# Helix and Strand on a Transferase Edge: Reading a Minibinder Interface

## The target and its site

The target is the 4'-phosphopantetheinyl transferase of *Alkalibaculum bacchi*, possibly one domain of it. Enzymes of this family transfer the phosphopantetheine arm of coenzyme A onto carrier proteins.

Target sequence: MIYRYLLPNIAEKLGARQYHLLGEKLLSLALYEEKGIVYEREDIVKNQWGKPRLKKHLHIHYNITHSNNLLMCAIADVDVGIDVEKIREFNYCAALKVCSGDELYCINNGADKDRAFFKYWTLKESYVKAIGTGISYSMKEVNFIIESNEKIYCNKSNCSFRIIEDSKDYIAAICLINY

The site has three parts: an edge strand, M1 to L6; a loop running on through L7, P8, I10, K13 and L14; and a helix bearing Q18, L22, K25, L29, Y32 and E33. Most of this surface is nonpolar, with charges at K25 and E33.

The binder is a 77-residue minibinder.

Starting sequence: MTVKEFQKEVLEEMAEIIKEFFEKYDGVNYKYYLTWSKEDEYGDKIFGLKPLAKNEEDYLKKKKKYEEEGYKVERVL

Predicted starting complex, target first:
């Protein structure tokens, strides 16, 4: 289940503290509507790599992401990762570090290279967030064939992926891992 | 508490956080805040906040526009 909050697009960007507070509020809404749960901040615990969980509801998995004006929260019964990015001119050096040769070929031969890059980037980030082992995982080791936003093949087993946002300004992806 | 009542409380709390931002950086004291929402075919939900003009006429005009586009609209704050 995915909840989105679209922030106003005005003069000043919100700070990290405001994004954190808004993310907790969106999670609070999602938990109540989907599960009938009211949680306390003290109920949030983190694994050894910093991925948050609800200590009183360990069967509920969640992940929160934001980019510019778009805030997203995902709730699932399995490991979940979600990532959103505002589409911008992509960094080719970043693409070389995280994309396979086949993925780079697809980016370079696409009509909208920036959009293509952020599809691969958000898919890779969603996987890293879903496995919850932190920044030490190489994004180059998880690879994709994108036939459509709903039909995505990955070299990792027990995973499902979807591009959940593909608008003028944003790409977002979700990963579910069912062991 | 009903799901609708809880939703309204949370959306009001989120609007308060954003209102501080508007007052600090935009320099305008808005009296009407409009929350809009929609549910897609997958049951996924989207919410948003727009700072509104200083009067009820502008609020009603914007509410009507969003409702015509298929959004649910509520005043918060």
């Amino acid at each position: 289940m995915i909840y989105r909050y679209l922030l106003p697009n005005i003069a000043e960007k919100l700070g990290a503290r405001q994004y954190h507070l808004l993310g907790e509020k969106l999670l609070s809404l999602a938990l109540y509507e989907e599960k009938g749960i009211v949680y306390e901040r003290e109920d949030i615990v983190k694994n050894q790599w910093g991925k948050p969980r609800l200590k009183k509801h360990l069967h509920i998995h969640y992940n929160i992401t934001h980019s510019n004006n778009l805030l997203m929260c995902a709730i699932a019964d399995v490991d979940v990762g979600i990532d959103v990015e505002k589409i911008r001119e992509f960094n080719y050096c970043a693409a070389l570090k995280v994309c396979s040769g086949d993925e780079l070929y697809c980016i370079n031969n696409g009509a909208d290279k920036d959009r293509a890059f952020f599809k691969y980037w958000t898919l890779k980030e969603s996987y890293v967030k879903a496995i919850g082992t932190g920044i030490s995982y190489s994004m180059k080791e998880v690879n994709f064939i994108i036939e459509s936003n709903e039909k995505i093949y990955c070299n990792k087993s027990n995973c499902s992926f979807r591009i959940i946002e593909d608008s003028k300004d944003y790409i977002a992806a979700i990963c579910l891992i069912n062991y | 508490m009903t799901v609708k009542e809880f939703q309204k409380e949370v959306l009001e709390e989120m609007a308060e956080i954003i209102k501080e931002f508007f007052e600090k950086y935009d320099g305008v004291n808005y009296k009407y805040y409009l929350t809009w929402s929609k549910e897609d075919e997958y049951g996924d939900k989207i919410f948003g906040l727009k700072p509104l003009a200083k009067n009820e006429e502008d609020y009603l005009k914007k509410k009507k526009k969003y409702e015509e586009e298929g959004y649910k609209v509520e005043r918060v704050l």

Its helix 1 lies against the target's helix and loop, with F6, V10, M14, I17, I18, F21 and F22 facing the target and E13 forming a salt bridge with target K25. Its strand 2 pairs with the target's edge strand through backbone hydrogen bonds from K45 and F47. Structures and outcomes alike are computed, not measured: each mutant is judged by its modelled complex and how well that interface scores. Each is compared with the running best, which changes only when a mutant ranks above it.

## 1. Positions 3, 6, 10 and 26

Four replacements fall in helix 1: V to I at position 3, F to V at position 6, V to S at position 10 and D to N at position 26. The mutant ranks worse, and the starting design remains the running best. F6 had covered target L29 and Y32; V6 keeps only Y32. S10 merely grazes K25, S28 and L29, where V10 had sat firmly on K25 and L29. I3 gains a backbone hydrogen bond to Y32 but leaves E33. Smaller or more polar side chains probably cover the nonpolar L29 less well, though the four effects cannot be separated.

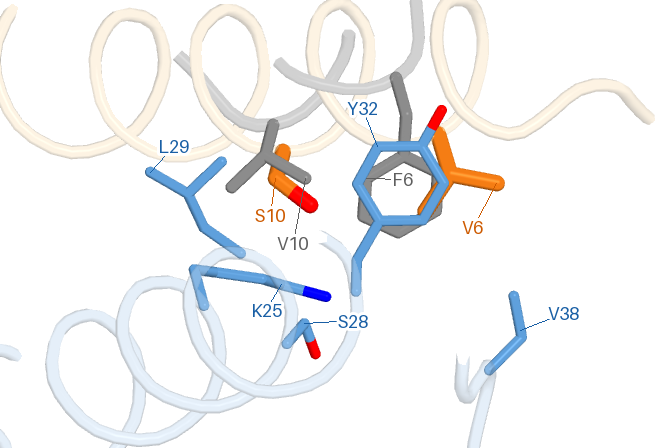
F6V and V10S near target residues K25, S28, L29, Y32 and V38, with old side chains gray, new ones orange and target residues blue. In every panel, a dashed line is a polar contact in that particular model; the text goes by what most predictions agree on, which may be fewer bonds.

## 2. Position 47

The single replacement is F to S at position 47, in the middle of strand 2. It ranks far worse and is set aside. F47 rests on target Y3, Y5 and L29, while its backbone pairs with R4 and L6. S47 keeps that pairing and adds a side-chain hydrogen bond to the backbone of R4, but all three side-chain contacts vanish, and binder F6 loses L29 too. A small polar side chain likely cannot replace a large nonpolar one here.

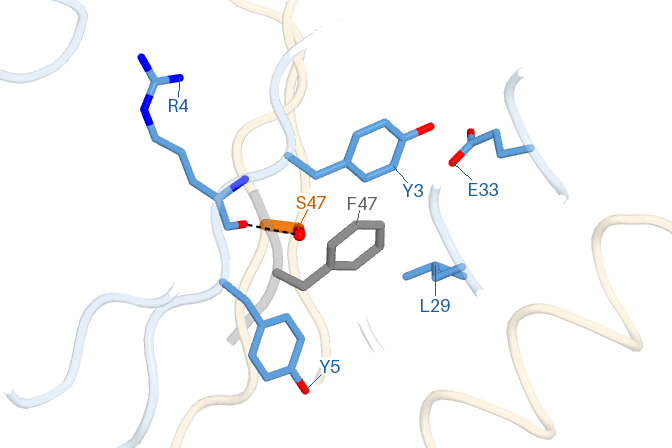
F47S beside target residues Y3, R4, Y5, L29 and E33.

## 3. Positions 18 and 35

This mutant combines I to V at position 18, in helix 1, with T to A at position 35, in strand 1. It outperforms the starting design in silico and becomes the running best, so both replacements are carried forward. I18 had touched target Y5, L7, P8 and L22; V18 holds only L22. Position 35 has no steady target contact before or after. The contacts do not explain the gain, and the pair cannot be split.

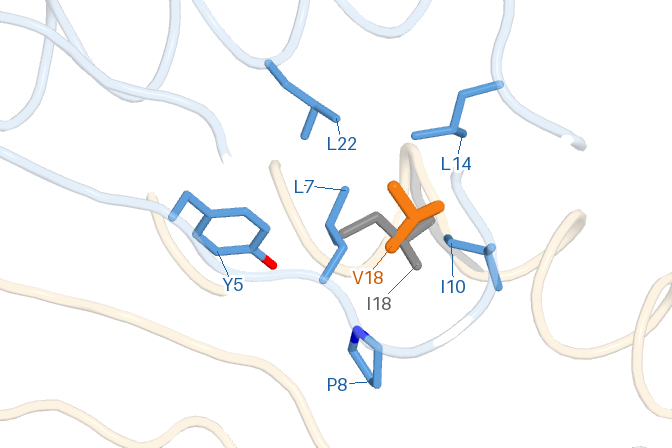
I18V among target residues Y5, L7, P8, I10, L14 and L22.

## 4. Positions 18, 25, 46 and 49

The replacements are V to A at position 18 and Y to F at position 25, both in helix 1, with I to M at position 46 and L to P at position 49, both in strand 2. The mutant is much less likely to bind, by the model, and is not kept. A18 loses target L22, and F25 moves from K13 to I10. M46 adds L6 to its contact with R4, and P49 presses on Y5 and P8, which L49 had only brushed. Proline has no backbone N–H to offer a paired strand, a possible cost, but no single replacement can be blamed.

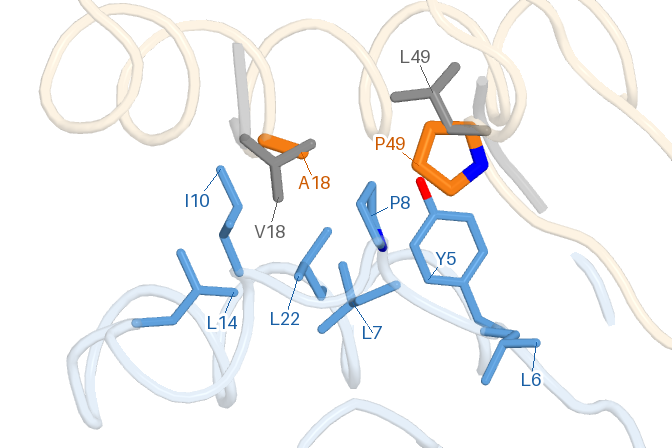
V18A and L49P near target residues Y5, L6, L7, P8, I10, L14 and L22.

## 5. Position 9

Here E becomes K at position 9, in helix 1. The mutant ranks level with the running best, which stays as it was. Neither side chain has a steady target contact, so even a reversed charge probably has little to act on. Binder M14 picks up target L26, with no visible benefit.

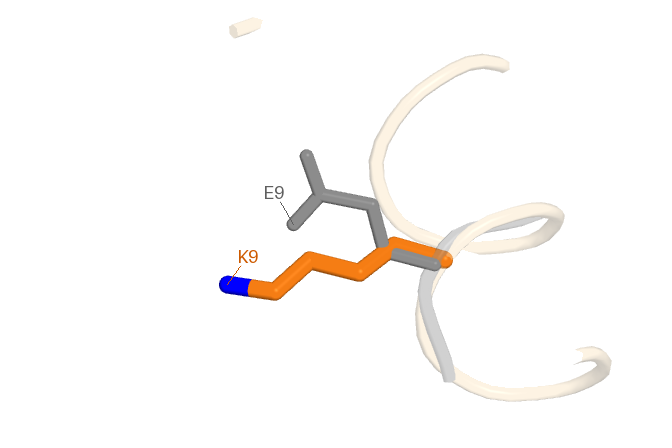
E9K, with no target residue close enough to be drawn.

## 6. Positions 7 and 21

Two helix 1 replacements are made: Q to K at position 7 and F to Y at position 21. Together they are predicted to weaken binding, and the running best stands. Q7 touches target L29 and hydrogen-bonds to E33; K7 keeps L29 but not the hydrogen bond. Y21 holds L14 and gains I10, while giving up K13 and Q18. Elsewhere, F6 loses L29, and F47 trades Y3 for R4 and L26. The lost hydrogen bond to E33 may contribute, but the pair does not isolate it.

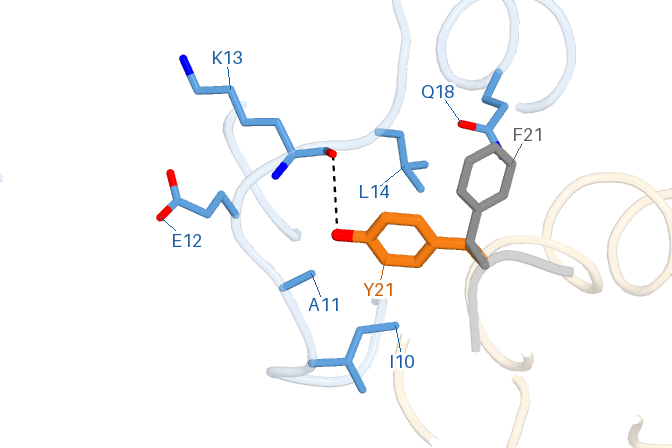
F21Y near target residues I10, A11, E12, K13, L14 and Q18.

## 7. Positions 10, 25, 45 and 49

The replacements are V to E at position 10 and Y to R at position 25, in helix 1, plus K to L at position 45 and L to I at position 49, in strand 2. The mutant underperforms badly in silico and is dropped. E10 gains a salt bridge with target K25, yet that does not rescue the group. K45 had made a salt bridge with E33 and a hydrogen bond to Y3; L45 keeps the backbone pairing with I2 and R4 but loses both. An uncharged side chain cannot answer E33's charge, which may be part of the cost. R25 shifts from K13 to I10, and I49 settles on Y5.

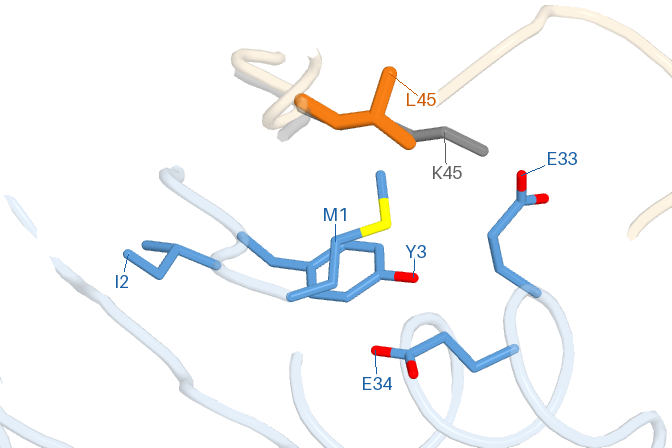
K45L beside target residues M1, I2, Y3, E33 and E34.

## 8. Position 22

One replacement, F to L at position 22, is made near the end of helix 1 that faces the target's loop. It ranks better and becomes the running best. F22 had lain on target P8 and I10; L22 retains I10 alone. Leucine keeps the position nonpolar, but the contact list, which shortens, does not account for the gain.

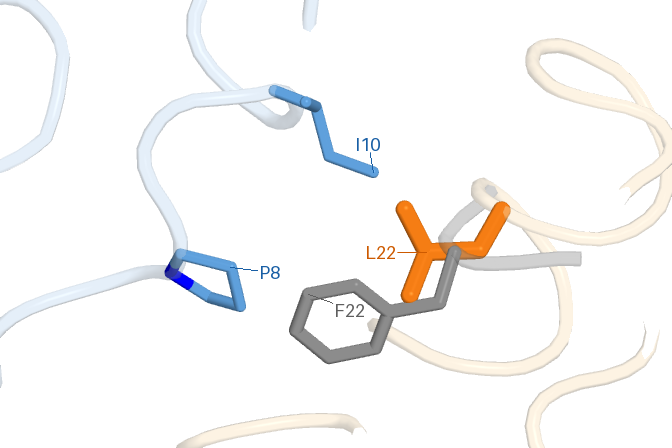
F22L beside target residues P8 and I10.

## 9. Positions 18, 21, 36 and 47

The replacements are V to Q at position 18 and F to D at position 21, in helix 1; W to P at position 36, in strand 1; and F to K at position 47, in strand 2. The mutant ranks far worse, and the running best is unchanged. In that design, V18 meets target P8, F21 meets A11, K13 and L14, W36 meets L6, and F47 meets Y3, Y5 and L29. The model cannot place the mutant reliably, so its new contacts cannot be read. Putting polar or charged groups at three nonpolar contact points is a plausible cause, with the shares unknown.

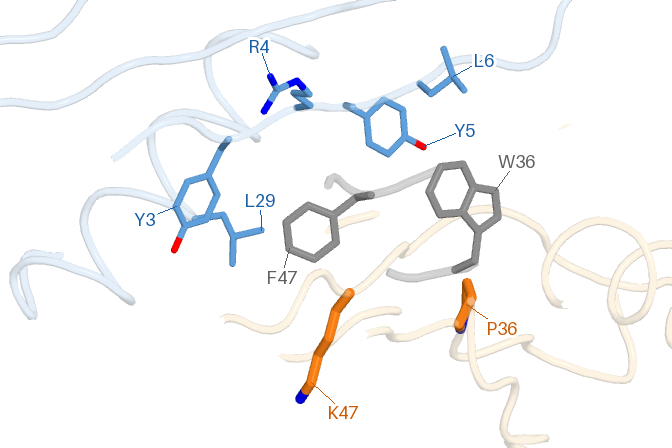
F47K and W36P, laid onto the earlier design's pose, near target residues Y3, R4, Y5, L6 and L29.

## 10. Positions 17, 42, 47 and 51

This mutant takes I to F at position 17, in helix 1; Y to F at position 42, in a loop; and F to Y at position 47 and P to K at position 51, both in strand 2. It is predicted to weaken binding greatly and is not adopted. Y47 preserves every contact of F47 and adds a hydrogen bond to target E33. F17 loses L21 while keeping Q18 and L22, F42 still only skims E150 and R162, and K51 loses P8. Swapping nonpolar proline for a charged lysine may hurt, but these modest changes do not fully explain so large a drop.

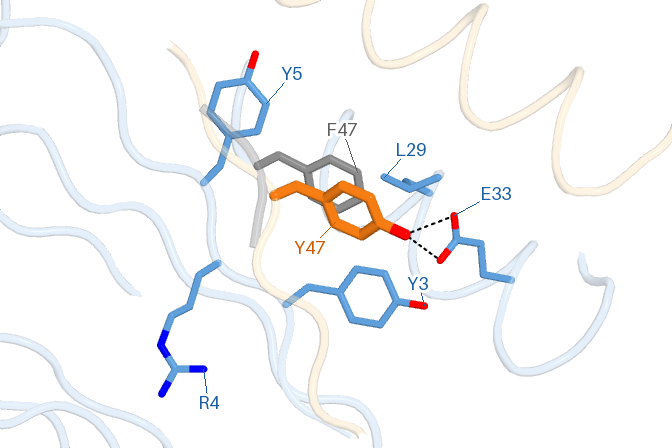
F47Y near target residues Y3, R4, Y5, L29 and E33.

## 11. Position 44

D to F at position 44, in strand 2, is tested alone. It ranks far worse, leaving the running best in place. D44's side chain hydrogen-bonds to the backbone of target I2 and also touches that residue. F44 still touches I2 and reaches I164, but the hydrogen bond is gone. Phenylalanine's nonpolar ring cannot make such a bond, the likeliest reason for the fall.

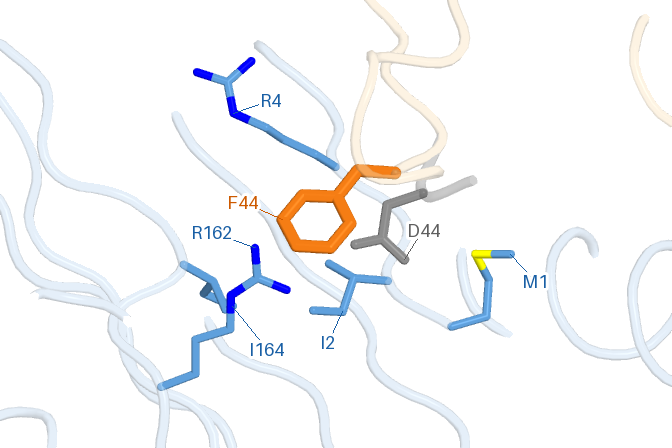
D44F among target residues M1, I2, R4, R162 and I164.

## 12. Positions 6, 7, 25 and 45

The replacements are F to Y at position 6, Q to V at position 7 and Y to W at position 25, in helix 1, and K to V at position 45, in strand 2. The mutant is less likely to bind, by the model, so the running best holds. Y6 exchanges target L29 for V38 while keeping Y32. V7 keeps L29 but loses the hydrogen bond to E33, W25 loses K13, and V45 loses the salt bridge with E33 while its backbone pairing survives. Two polar links to E33 disappear together, which may matter, but their effects are not isolated.

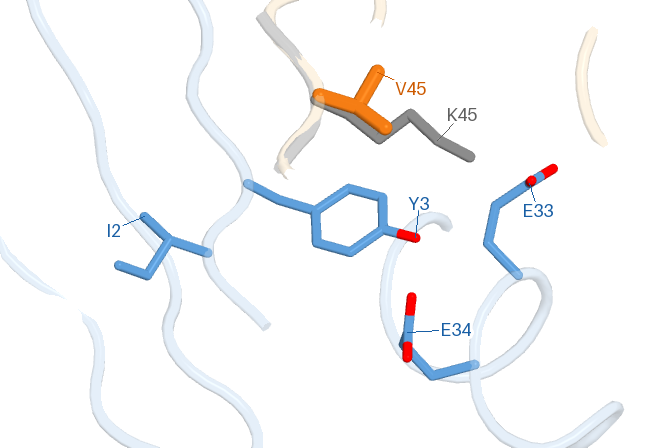
K45V beside target residues I2, Y3, E33 and E34.

## 13. Position 65

K becomes E at position 65, in helix 2. The outcome is essentially unchanged, and the running best stays. Neither residue has a steady target contact, so the switch of charge probably goes unfelt.

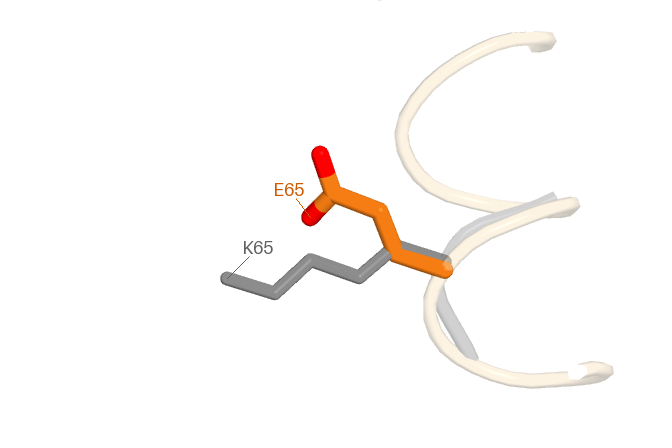
K65E, with no target residue close enough to be drawn.

## 14. Positions 21, 26, 36 and 54

The four replacements are F to Y at position 21 and D to L at position 26, in helix 1; W to R at position 36, in strand 1; and K to G at position 54, in a loop. The mutant ranks better, and all four are carried into the new running best. Y21's side chain hydrogen-bonds to the backbone of target K13 and touches L14 and Q18, giving up A11. L26 rests on I10, which D26 had only grazed. R36 nearly loses L6, and position 54 touches nothing steadily. A nonpolar leucine plausibly suits I10 better than a charged aspartate, but the gain belongs to the group.

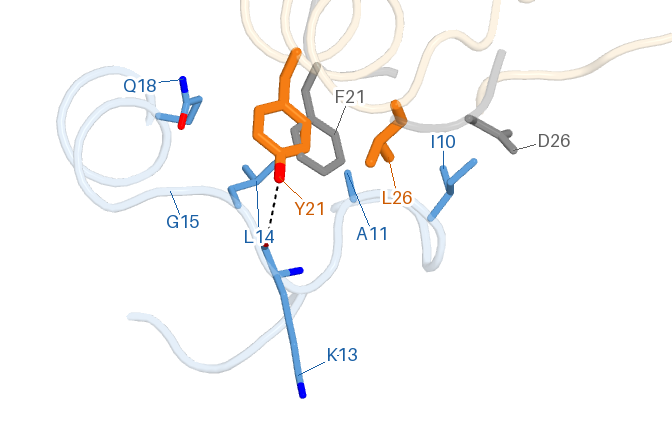
F21Y and D26L among target residues I10, A11, K13, L14, G15 and Q18.

## 15. Positions 25 and 47

Y to M at position 25, in helix 1, is paired with F to L at position 47, in strand 2. The mutant is on a par with the running best and is not carried forward. M25 loses only a slight touch on target Q18. L47 keeps its backbone bonds to R4 and L6 but not the side-chain contacts with Y3, Y5 and L29. Leucine is still sizeable and nonpolar, which may soften the loss, though the contacts alone would suggest a worse result.

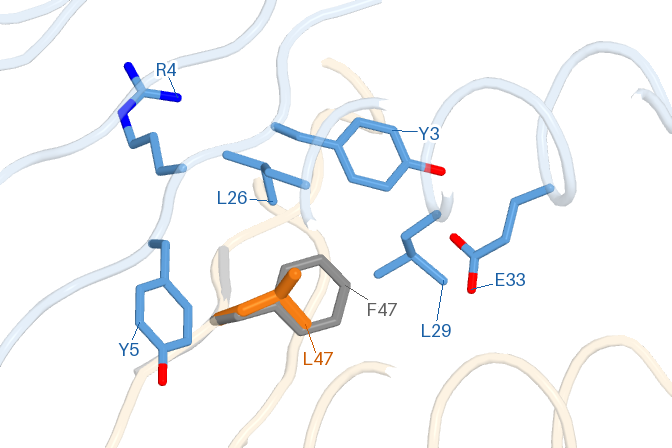
F47L near target residues Y3, R4, Y5, L26, L29 and E33.

## 16. Positions 25 and 49

Y to E at position 25, in helix 1, joins L to M at position 49, in strand 2. Again the ranking hardly moves, and the running best is retained. E25 has no steady target contact. M49 keeps the backbone hydrogen bonding with target L6 and adds Y5 and P8, while V18 loses P8. Methionine, like leucine, is flexible and nonpolar, which fits the even result.

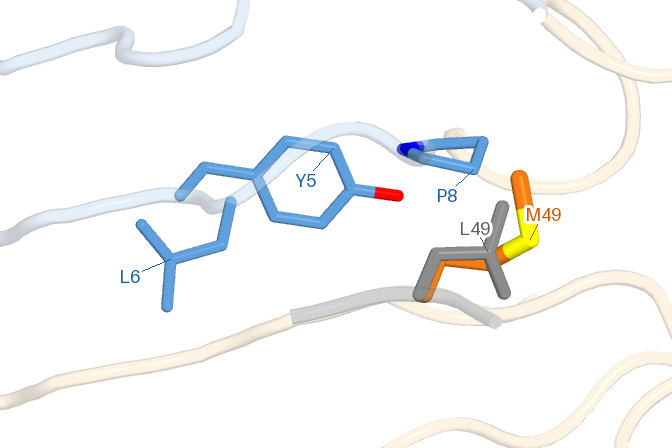
L49M beside target residues Y5, L6 and P8.

## The final design

The overall best is the mutant from section 14. It differs from the start by I18V, F21Y, F22L, D26L, T35A, W36R and K54G, and it ranks far better than the start.

Final sequence: MTVKEFQKEVLEEMAEIVKEYLEKYLGVNYKYYLARSKEDEYGDKIFGLKPLAGNEEDYLKKKKKYEEEGYKVERVL

Its confidently modelled interface also shows binder D40 in a salt bridge with target R4, D44 in one with R162, and Y42 hydrogen-bonded to E150.

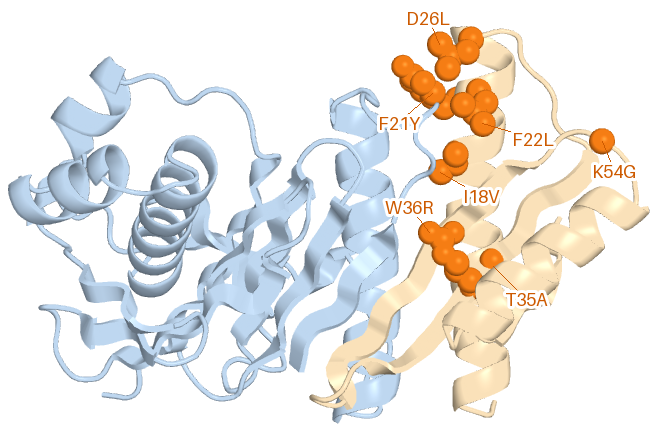
The whole final complex, target pale blue and binder pale orange, with side chains that differ from the start as orange spheres.

## What this target wants from a binder

The predictions favor a strand that pairs with the target's edge strand, plus a helix with a largely nonpolar face. At position 47 they favor a large nonpolar side chain: serine alone is far worse, while leucine, paired with a change at 25, holds level. At position 44 they favor aspartate over phenylalanine, a clean single comparison. Lysine at 45 and glutamine at 7 look worth keeping near E33, though their replacements lost only in groups.

Along the helix, leucine at 22 is favored over phenylalanine on its own evidence. Valine at 18 and leucine at 26 arrived in winning groups, so their support is less direct. Tyrosine at 21 appears in both a losing and a winning group, so its value depends on context. E13, opposite K25, was never varied. Position 25 tolerates methionine or glutamate, at least in pairs, and charge at 9 or 65 hardly matters.

What to avoid, on these predictions, is a small polar residue at 47 or a nonpolar ring at 44. More tentatively, avoid proline at 49 and lysine at 51, which were seen only in losing groups. A longer contact list is no guarantee: two of the improvements came with fewer contacts at the changed positions.